The target is small ribosomal subunit protein bS6 from the Patescibacteria group.

Target sequence: MSIYEFALVLREEAGKSEAELKKIAAEIVSKVKGKITSINSLGLKQLSYPVKKALKGWVLFMEIEAEGSEMKSLDRNLKINDQVLRNLIIKKE

Starting antibody Fv, numbered sequentially along each chain: VH: EVQLVESGGGLVKPGGSLKLSCAASGFTVDDFAMSWVRQTPEKRLELVAHIQALVTTSYYPDTVKGRFTISRDNAKNTLYLQMSSLKSEDTAMYYCTRAGGTGRRLAYWGQGTTLTVSS VL: DIVMTQSHKFMSTSVGDRVSITCKASQDISSRLAWYQQRPGQSPKLLIYSASNRYTGVPDRFTGSGSGTDFTFTISSVQAEDLAVYYCQQNYGFLPTFGGGTKLEIK

Modelled complex:
């Protein structure tokens, strides 16, 4: 088990509240047997550049505990999820 | 290897303008929160500009608000600090910094570039 | 604006000694505090984040403690290379602010 920093940008349409967006994030992390150890939601924010034609997105910054062997699966799961505009996974060191 | 190389410092008269650059390598500048931190001749540290990862949101202390602008050029992988209406108290070493992750802990620092504002 | 105060600008010590540097915040910042080392002629280097977590590659002799308003940075056995200025920094507010620094001199 290692600690990762995990940023997630979700489509504006993905939910109506920060609670719904946090639930989506929790489901994504649980699919790779991870645990969210901290979560910070910035709310709906202007993106640095358009992503899949979206100009805004729900921005979540997390710390997660997960097995290193699951990180490639997490990345693939995020790329096929149509609610996910961007993601970033960094091993915390 | 994360590397940050500042440039563009120099001698400027009060009221002048100058643009600092920070060439980044080993990471994509949009993916991390980045900041400009200055160190005065008295060795005091002050963060003068902060830009969040992934978004355009930026923050400035009142000492420079309205005069300094932080920005990125993703194509050049470069962070900028545009400074205008410069004052003698802006004289400092200016460091480019990157967060260790998504937060505001400043894990990576460049070597700095010097700004002197003098008549 | 959160003011960070390091009450000692200078501290003198000897190799092998235990030394502690203090930092006070003007308001409760929870544990959102970092410590930086700046050796002569070098850029600052992150040592401690979140009040007590050592950054990657930082030796065990460096520790941090505290929460709320009162924070302490400790070197358990000072080495010659620890000659530096040490800065605390809060990241609780939207804009981080730094303490004035404490210069550690080695006899």
């Amino acid at each position: 088990m290692s600690i990762y920093e995990f940023a997630l940008v979700l489509r504006e349409e993905a939910g109506k509240s920060e609670a719904e967006l946090k639930k989506i994030a929790a489901e994504i992390v649980s699919k790779v047997k991870g645990k969210i150890t901290s979560i910070n939601s910035l709310g709906l924010k202007q993106l640095s550049y358009p992503v899949k034609k979206a100009l805004k997105g729900w921005v979540l910054f997390m710390e997660i505990e997960a097995e290193g062997s699951e990180m490639k699966s997490l990345d693939r799961n995020l790329k096929i999820n149509d609610q996910v505009l961007r993601n970033l996974i960094i091993k915390k060191e | 290897e994360v590397q940050l190389v500042e440039s563009g410092g120099g001698l400027v008269k009060p009221g002048g303008s100058l643009k600092l650059s920070c060439a980044a390598s080993g990471f994509t500048v949009d993916d991390f929160a980045m900041s400009w931190v200055r160190q005065t001749p008295e060795k005091r540290l002050e963060l003068v500009a902060h830009i969040q990862a992934l978004v355009t949101t930026s923050y400035y202390p009142d000492t420079v608000k309205g005069r300094f602008t932080i920005s990125r050029d993703n194509a050049k992988n470069t962070l900028y600090l545009q400074m205008s209406s410069l004052k003698s108290e802006d004289t400092a070493m200016y460091y480019c910094t990157r967060a260790g992750g998504t937060g505001r802990r400043l894990a990576y620092w460049g070597q700095g570039t010097t700004l002197t504002v003098s008549s | 604006d959160i003011v960070m105060t390091q009450s000692h600008k200078f501290m003198s010590t000897s190799v092998g000694d235990r030394v502690s540097i203090t930092c006070k915040a003007s308001q409760d910042i929870s544990s959102r505090l970092a410590w930086y080392q700046q050796r002569p002629g070098q850029s600052p280097k992150l040592l401690i984040y979140s009040a007590s977590n050592r950054y990657t590659g930082v030796p065990d002799r460096f520790t941090g403690s505290g929460s709320g308003t009162d924070f302490t940075f400790t070197i358990s056995s000072v080495q010659a290379e620890d000659l530096a200025v040490y800065y605390c920094q809060q990241n609780y507010g939207f804009l981080p602010t730094f303490g004035g620094g404490t210069k550690l001199e080695i006899k």

All structures and effects on binding described here are computational predictions, not measurements.

## Trial 1: heavy-chain T102->F

In the starting design, heavy-chain T102 in CDR-H3 hydrogen-bonds to target E5 through both side chain and backbone, and rests against target F61. With T102->F, the design is predicted to bind much more tightly and becomes the template, the best design so far, on which further edits are made.

The phenylalanine keeps the backbone bond and spreads over target E5, F6, A7, F61, L88 and I90. Covering this largely nonpolar strand surface probably outweighs losing the threonine's hydroxyl bond and a backbone bond between heavy-chain T56 and target Q46.

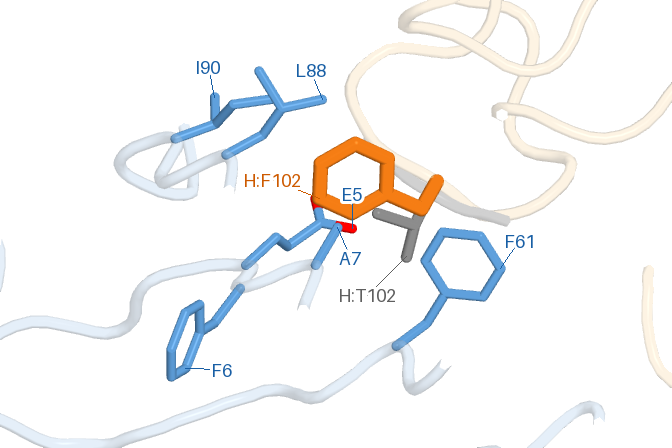
Heavy-chain T102->F beside target E5, A7, F61, L88 and I90, with the old side chain gray, the new one orange and target residues blue. The close-ups each come from a single predicted structure, whose polar contacts are dashed; a bond that most other predictions lack is treated as absent in the text.

## Trial 2: light-chain T56->L

Light-chain T56 in CDR-L2 only grazes target E93. Predicted binding is about the same with T56->L, so the template stays. Leucine does lie against E93, but a nonpolar contact with a charged residue at the target's C-terminus is probably worth little.

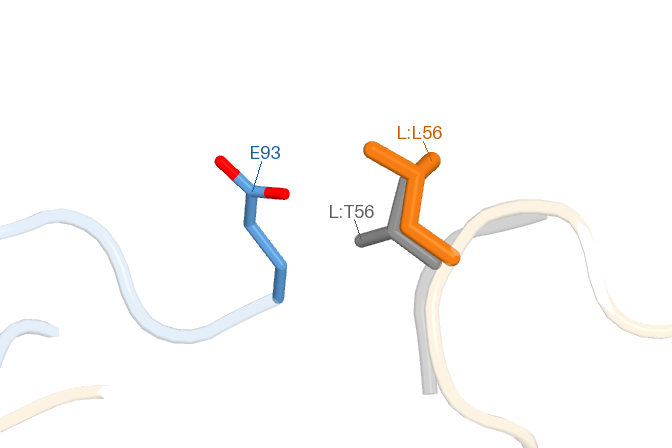
Light-chain T56->L beside target E93.

## Trial 3: heavy-chain D30->N + L54->E

Heavy-chain D30 in CDR-H1 forms a salt bridge with target R86, hydrogen-bonds to S48 and touches Y49. Heavy-chain L54 in CDR-H2 lies against target F61 and R86, with its backbone bonded to S48. The pair is predicted to bind far worse and is dropped.

The variant cannot be placed reliably on the target, so its contacts are unknown. Removing the charge that pairs with R86 could hurt, as could putting a carboxylate beside F61, and the trial cannot separate the two.

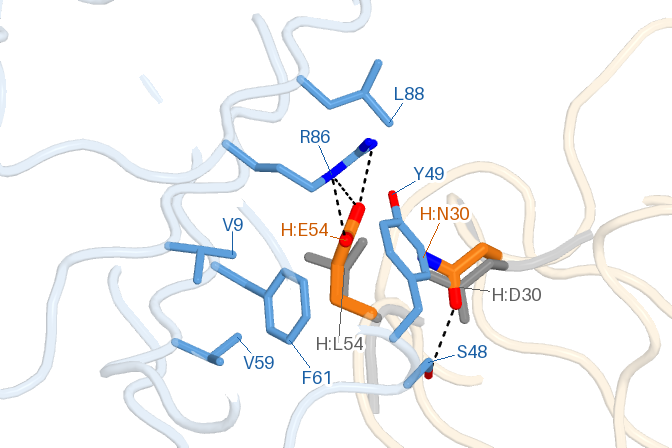
Heavy-chain D30->N + L54->E near target S48, Y49, F61 and R86.

## Trial 4: heavy-chain V55->I

Heavy-chain V55 in CDR-H2 touches target K45, and its backbone hydrogen-bonds to S48. V55->I leaves predicted binding essentially unchanged and is not kept. Isoleucine preserves both contacts and reaches target L47, while heavy-chain R72 gains a bond to S48. Either branched side chain seems to serve here.

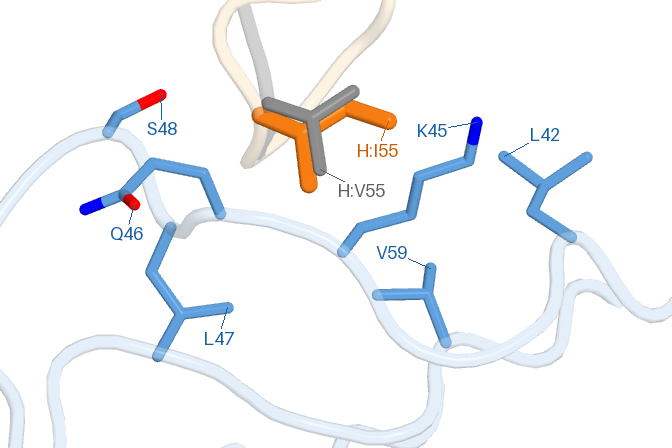
Heavy-chain V55->I near target K45, L47 and S48.

## Trial 5: heavy-chain F102->W

Heavy-chain F102 covers the patch around target A7, F61, L88 and I90, with its backbone bonded to E5. The tryptophan variant is predicted to bind more weakly, and phenylalanine stays.

Tryptophan covers much the same surface but loses the bond to E5 and the contact with target F6. Light-chain Y49 also lets go of target K92 and E93. The larger ring probably shifts the binder, at a cost that new hydrogen bonds from heavy-chain T56 and R72 do not repay.

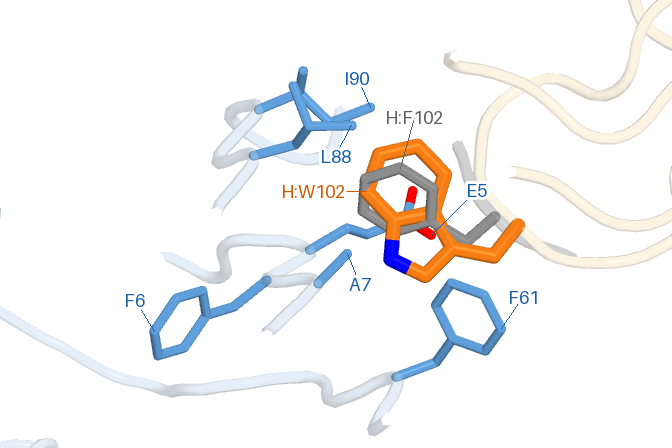
Heavy-chain F102->W among target E5, F6, A7, F61, L88 and I90.

## Trial 6: heavy-chain G101->D + light-chain Y49->R

Heavy-chain G101 in CDR-H3 sits just within reach of target E5 and I90. Light-chain Y49, a framework residue, lies against target K92 and E93 and hydrogen-bonds to the E93 backbone. Together the edits are predicted to bind worse, and neither is kept.

Each puts like charges together: the aspartate beside target E5, the arginine beside target K92. E5 also loses its bond to heavy-chain F102 and its salt bridge with heavy-chain R105. Repulsion is the likely cause, though each edit's share is unknown.

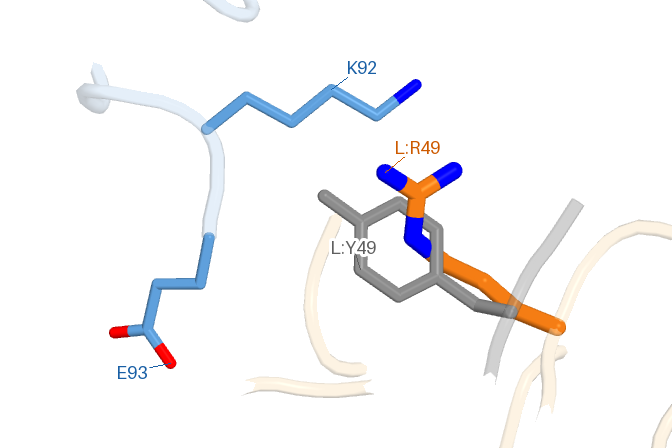
Light-chain Y49->R beside target K92 and E93.

## Trial 7: heavy-chain F32->M + F102->M

Heavy-chain F32 in CDR-H1 rests on target I90, at the edge of the patch covered by heavy-chain F102. With methionine at both positions, the design is predicted to bind much more weakly, so the template stands.

The methionines touch the same target residues as the rings did, so the contacts do not explain the drop. Flat, rigid rings may fit this surface better than flexible chains, at one position or both.

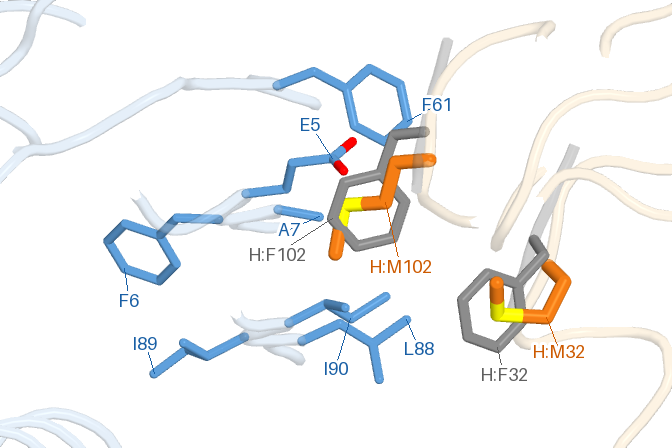
Heavy-chain F32->M + F102->M near target E5, A7, F61, L88 and I90.

## Trial 8: heavy-chain T57->I + F102->Y

Heavy-chain T57 in CDR-H2 brushes target K45, while heavy-chain F102 sits on the nonpolar patch beside target E5. This combination is predicted to bind far worse and is set aside.

Isoleucine now lies against K45, tyrosine keeps the phenylalanine's contacts, and heavy-chain N74 meets target Y49. None of this accounts for the loss. A tyrosine hydroxyl buried without a partner could be costly, but the isoleucine may also be responsible.

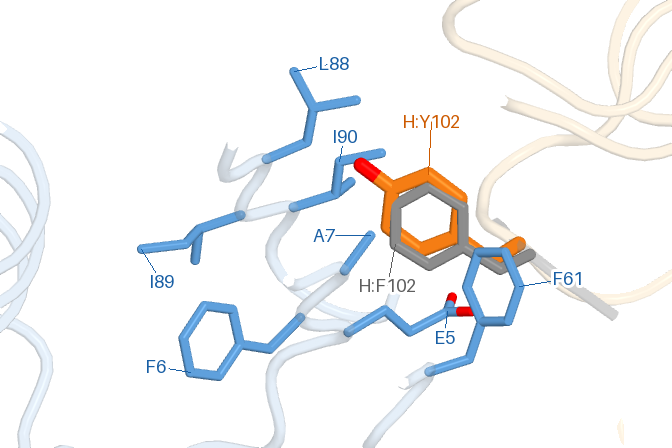
Heavy-chain F102->Y among target E5, A7, F61, L88 and I90.

## Trial 9: heavy-chain D31->G

Heavy-chain D31 in CDR-H1 forms a salt bridge with target R86 and touches L88. D31->G makes little difference to predicted binding, and the template keeps its aspartate.

Glycine hardly reaches either residue, and heavy-chain V55 and light-chain Y49 each lose a hydrogen bond. The D31 salt bridge appears dispensable in this template, perhaps because heavy-chain D30 still pairs with R86.

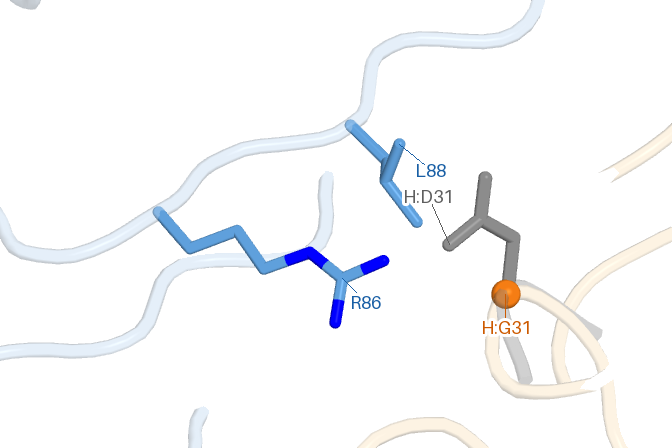
Heavy-chain D31->G near target R86 and L88.

## Trial 10: heavy-chain G100->K

Heavy-chain G100 in CDR-H3 has only glancing contact with target E5 and I90. The lysine variant is predicted to bind about as well as the template and is not adopted. Lysine skims those residues plus target K91 and K92 without forming a salt bridge, which suggests there is room here but little for it to grip.

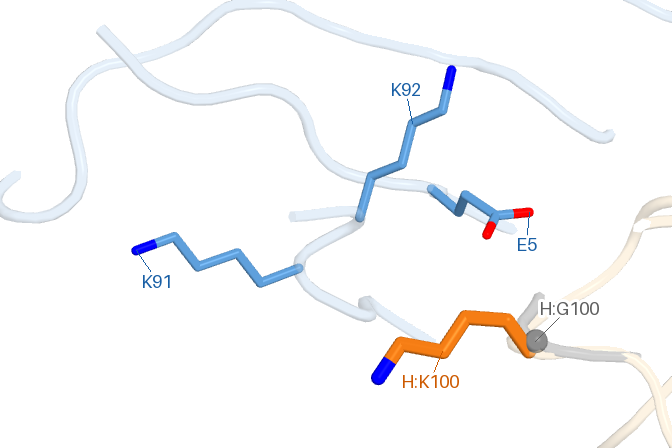
Heavy-chain G100->K near target E5, K91 and K92.

## Trial 11: heavy-chain L54->F

Heavy-chain L54 lies against target F61 and R86, while its backbone hydrogen-bonds to S48. With L54->F, the design is predicted to bind more tightly and becomes the template.

The ring keeps those contacts and extends to target A7 and V9, probably filling nonpolar space that leucine left open. Next to it, heavy-chain V55 now touches target Q46, and heavy-chain T56 regains its backbone bond to that residue. A few contacts are lost, including that of heavy-chain A53 with F61.

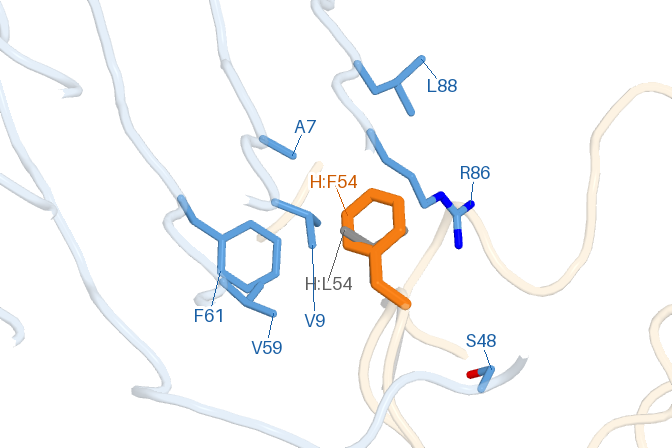
Heavy-chain L54->F among target A7, V9, S48, F61 and R86.

## Trial 12: light-chain Y55->L

Light-chain Y55 in CDR-L2 makes no lasting contact with the target. Predicted binding holds level with Y55->L, and the template is unchanged. Leucine does not engage the target either, which probably explains the lack of effect.

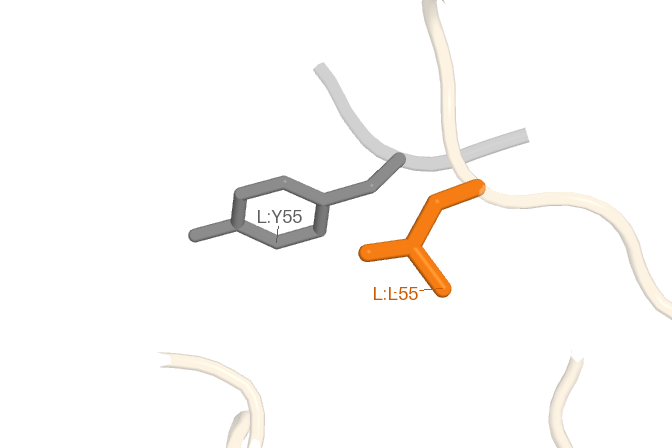
Light-chain Y55->L, with no target residue close enough to be drawn.

## Trial 13: heavy-chain A53->V

Heavy-chain A53 in CDR-H2 only just reaches target F61. Valine here is predicted to bind much more weakly, so alanine stays.

Valine presses against F61, but the neighboring heavy-chain F54 loses its own contact with that ring, and heavy-chain R72 loses a bond to target S48. The branched side chain probably crowds out a more valuable interaction.

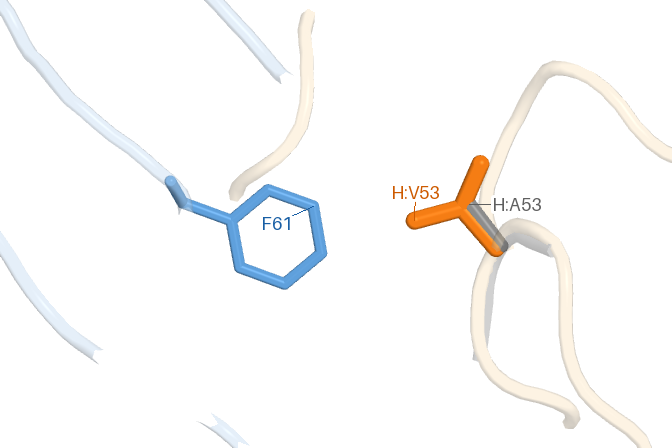
Heavy-chain A53->V beside target F61.

## Trial 14: heavy-chain G100->T + G101->I

In the current template, heavy-chain G100 has no stable target contact, and G101 grazes target E5 and I90. The double edit is predicted to bind better, and both changes enter the template.

Threonine only brushes E5, whereas isoleucine settles onto target E5, A7, L88 and I90. Heavy-chain F102 gives up target F6, A7 and L88 and meets S38 and I39, so the loop covers a wider area. The contacts point toward the isoleucine, but neither edit is tested alone, and replacing glycines may also stiffen the loop.

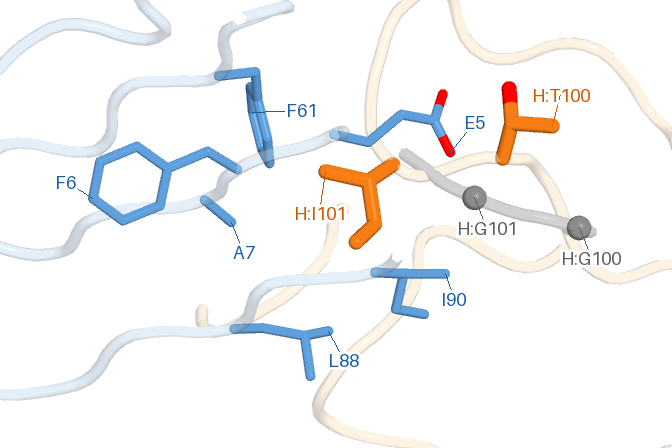
Heavy-chain G100->T + G101->I near target E5, A7, L88 and I90.

## Trial 15: heavy-chain D31->T + I101->N

Heavy-chain D31 pairs with target R86 and touches L88, and heavy-chain I101 covers target E5, A7, L88 and I90. With both replaced, the design is predicted to bind worse, and the template is retained.

Threonine gives up the salt bridge. Asparagine hydrogen-bonds to E5 but leaves the nonpolar residues, and heavy-chain F102 and V55 lose their backbone bonds to the target. Since removing D31 was tolerated in an earlier template, the lost packing at position 101 is the likelier cause.

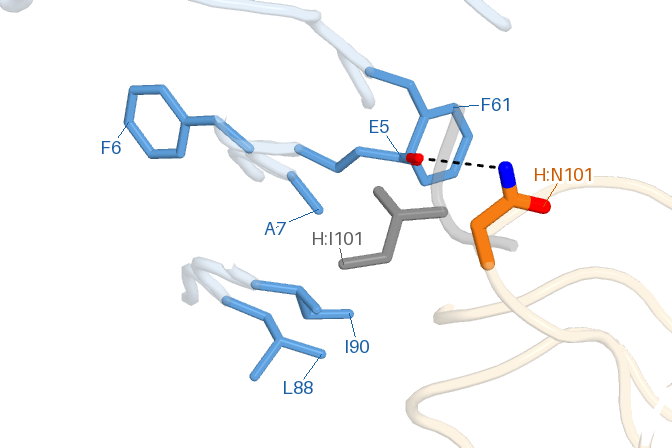
Heavy-chain I101->N near target E5, A7, L88 and I90.

## Trial 16: heavy-chain T57->L + R105->I

Heavy-chain T57 lightly touches target K45. Heavy-chain R105 in CDR-H3 forms salt bridges with target E5 and E63, though it also lies near the positive K92. The edited design is predicted to bind far more weakly and is discarded.

Leucine rests on K45, while isoleucine makes no lasting target contact and heavy-chain F102 loses touch with E63. The missing salt bridges are a plausible cause. However, both trials that put a larger nonpolar residue at position 57 fare badly, so that edit may contribute.

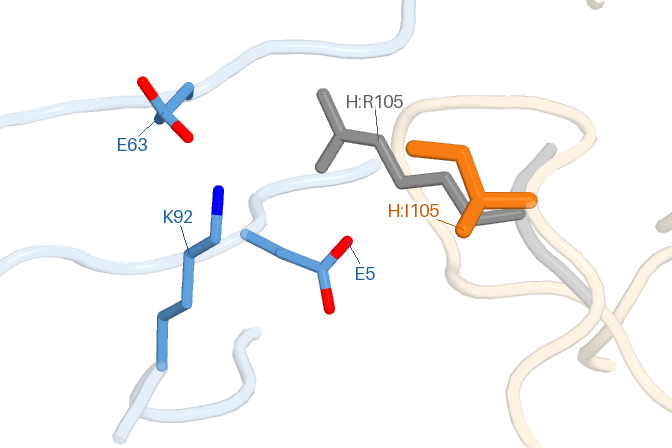
Heavy-chain R105->I near target E5, E63 and K92.

## Final design

The best design comes from trial 14 and carries heavy-chain T102->F + L54->F + G100->T + G101->I, with the light chain unchanged. It is predicted to bind much more tightly than the starting design, and its interface is modelled with confidence.

Final sequences: VH: EVQLVESGGGLVKPGGSLKLSCAASGFTVDDFAMSWVRQTPEKRLELVAHIQAFVTTSYYPDTVKGRFTISRDNAKNTLYLQMSSLKSEDTAMYYCTRATIFGRRLAYWGQGTTLTVSS VL: DIVMTQSHKFMSTSVGDRVSITCKASQDISSRLAWYQQRPGQSPKLLIYSASNRYTGVPDRFTGSGSGTDFTFTISSVQAEDLAVYYCQQNYGFLPTFGGGTKLEIK

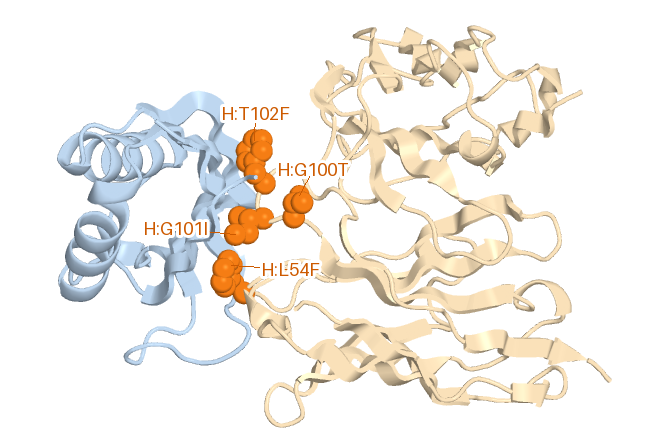
The final complex, with the target pale blue, the binder pale orange and the side chains that differ from the start as orange spheres.

## What this target wants

The predictions favor heavy-chain side chains that cover the nonpolar strand surface formed by target A7, V9, F61, L88 and I90. Phenylalanine at heavy-chain 54 and 102 has the clearest support, since each helps as a single edit. Isoleucine at heavy-chain 101, introduced with T100, extends the coverage, and heavy-chain F32 borders it. Fit matters as well as size: tryptophan at 102 and valine in place of A53 are both disfavored, as are the combinations containing methionine or tyrosine at 102.

Around this patch, the favored designs pair heavy-chain R105 with target E5 and E63, and heavy-chain D30 with target R86, though neither residue is tested alone. They also keep backbone hydrogen bonds from CDR-H2 to target S48 and Q46, and from heavy-chain F102 to E5. Heavy-chain D31 looks less important, and the edits at heavy-chain 55 and light-chain 55 and 56 change little.

On the evidence of paired edits, the predictions argue against polar or acidic side chains at heavy-chain 54 and 101 and against like charges beside target E5 or K92, and they call for caution with larger nonpolar residues at heavy-chain 57.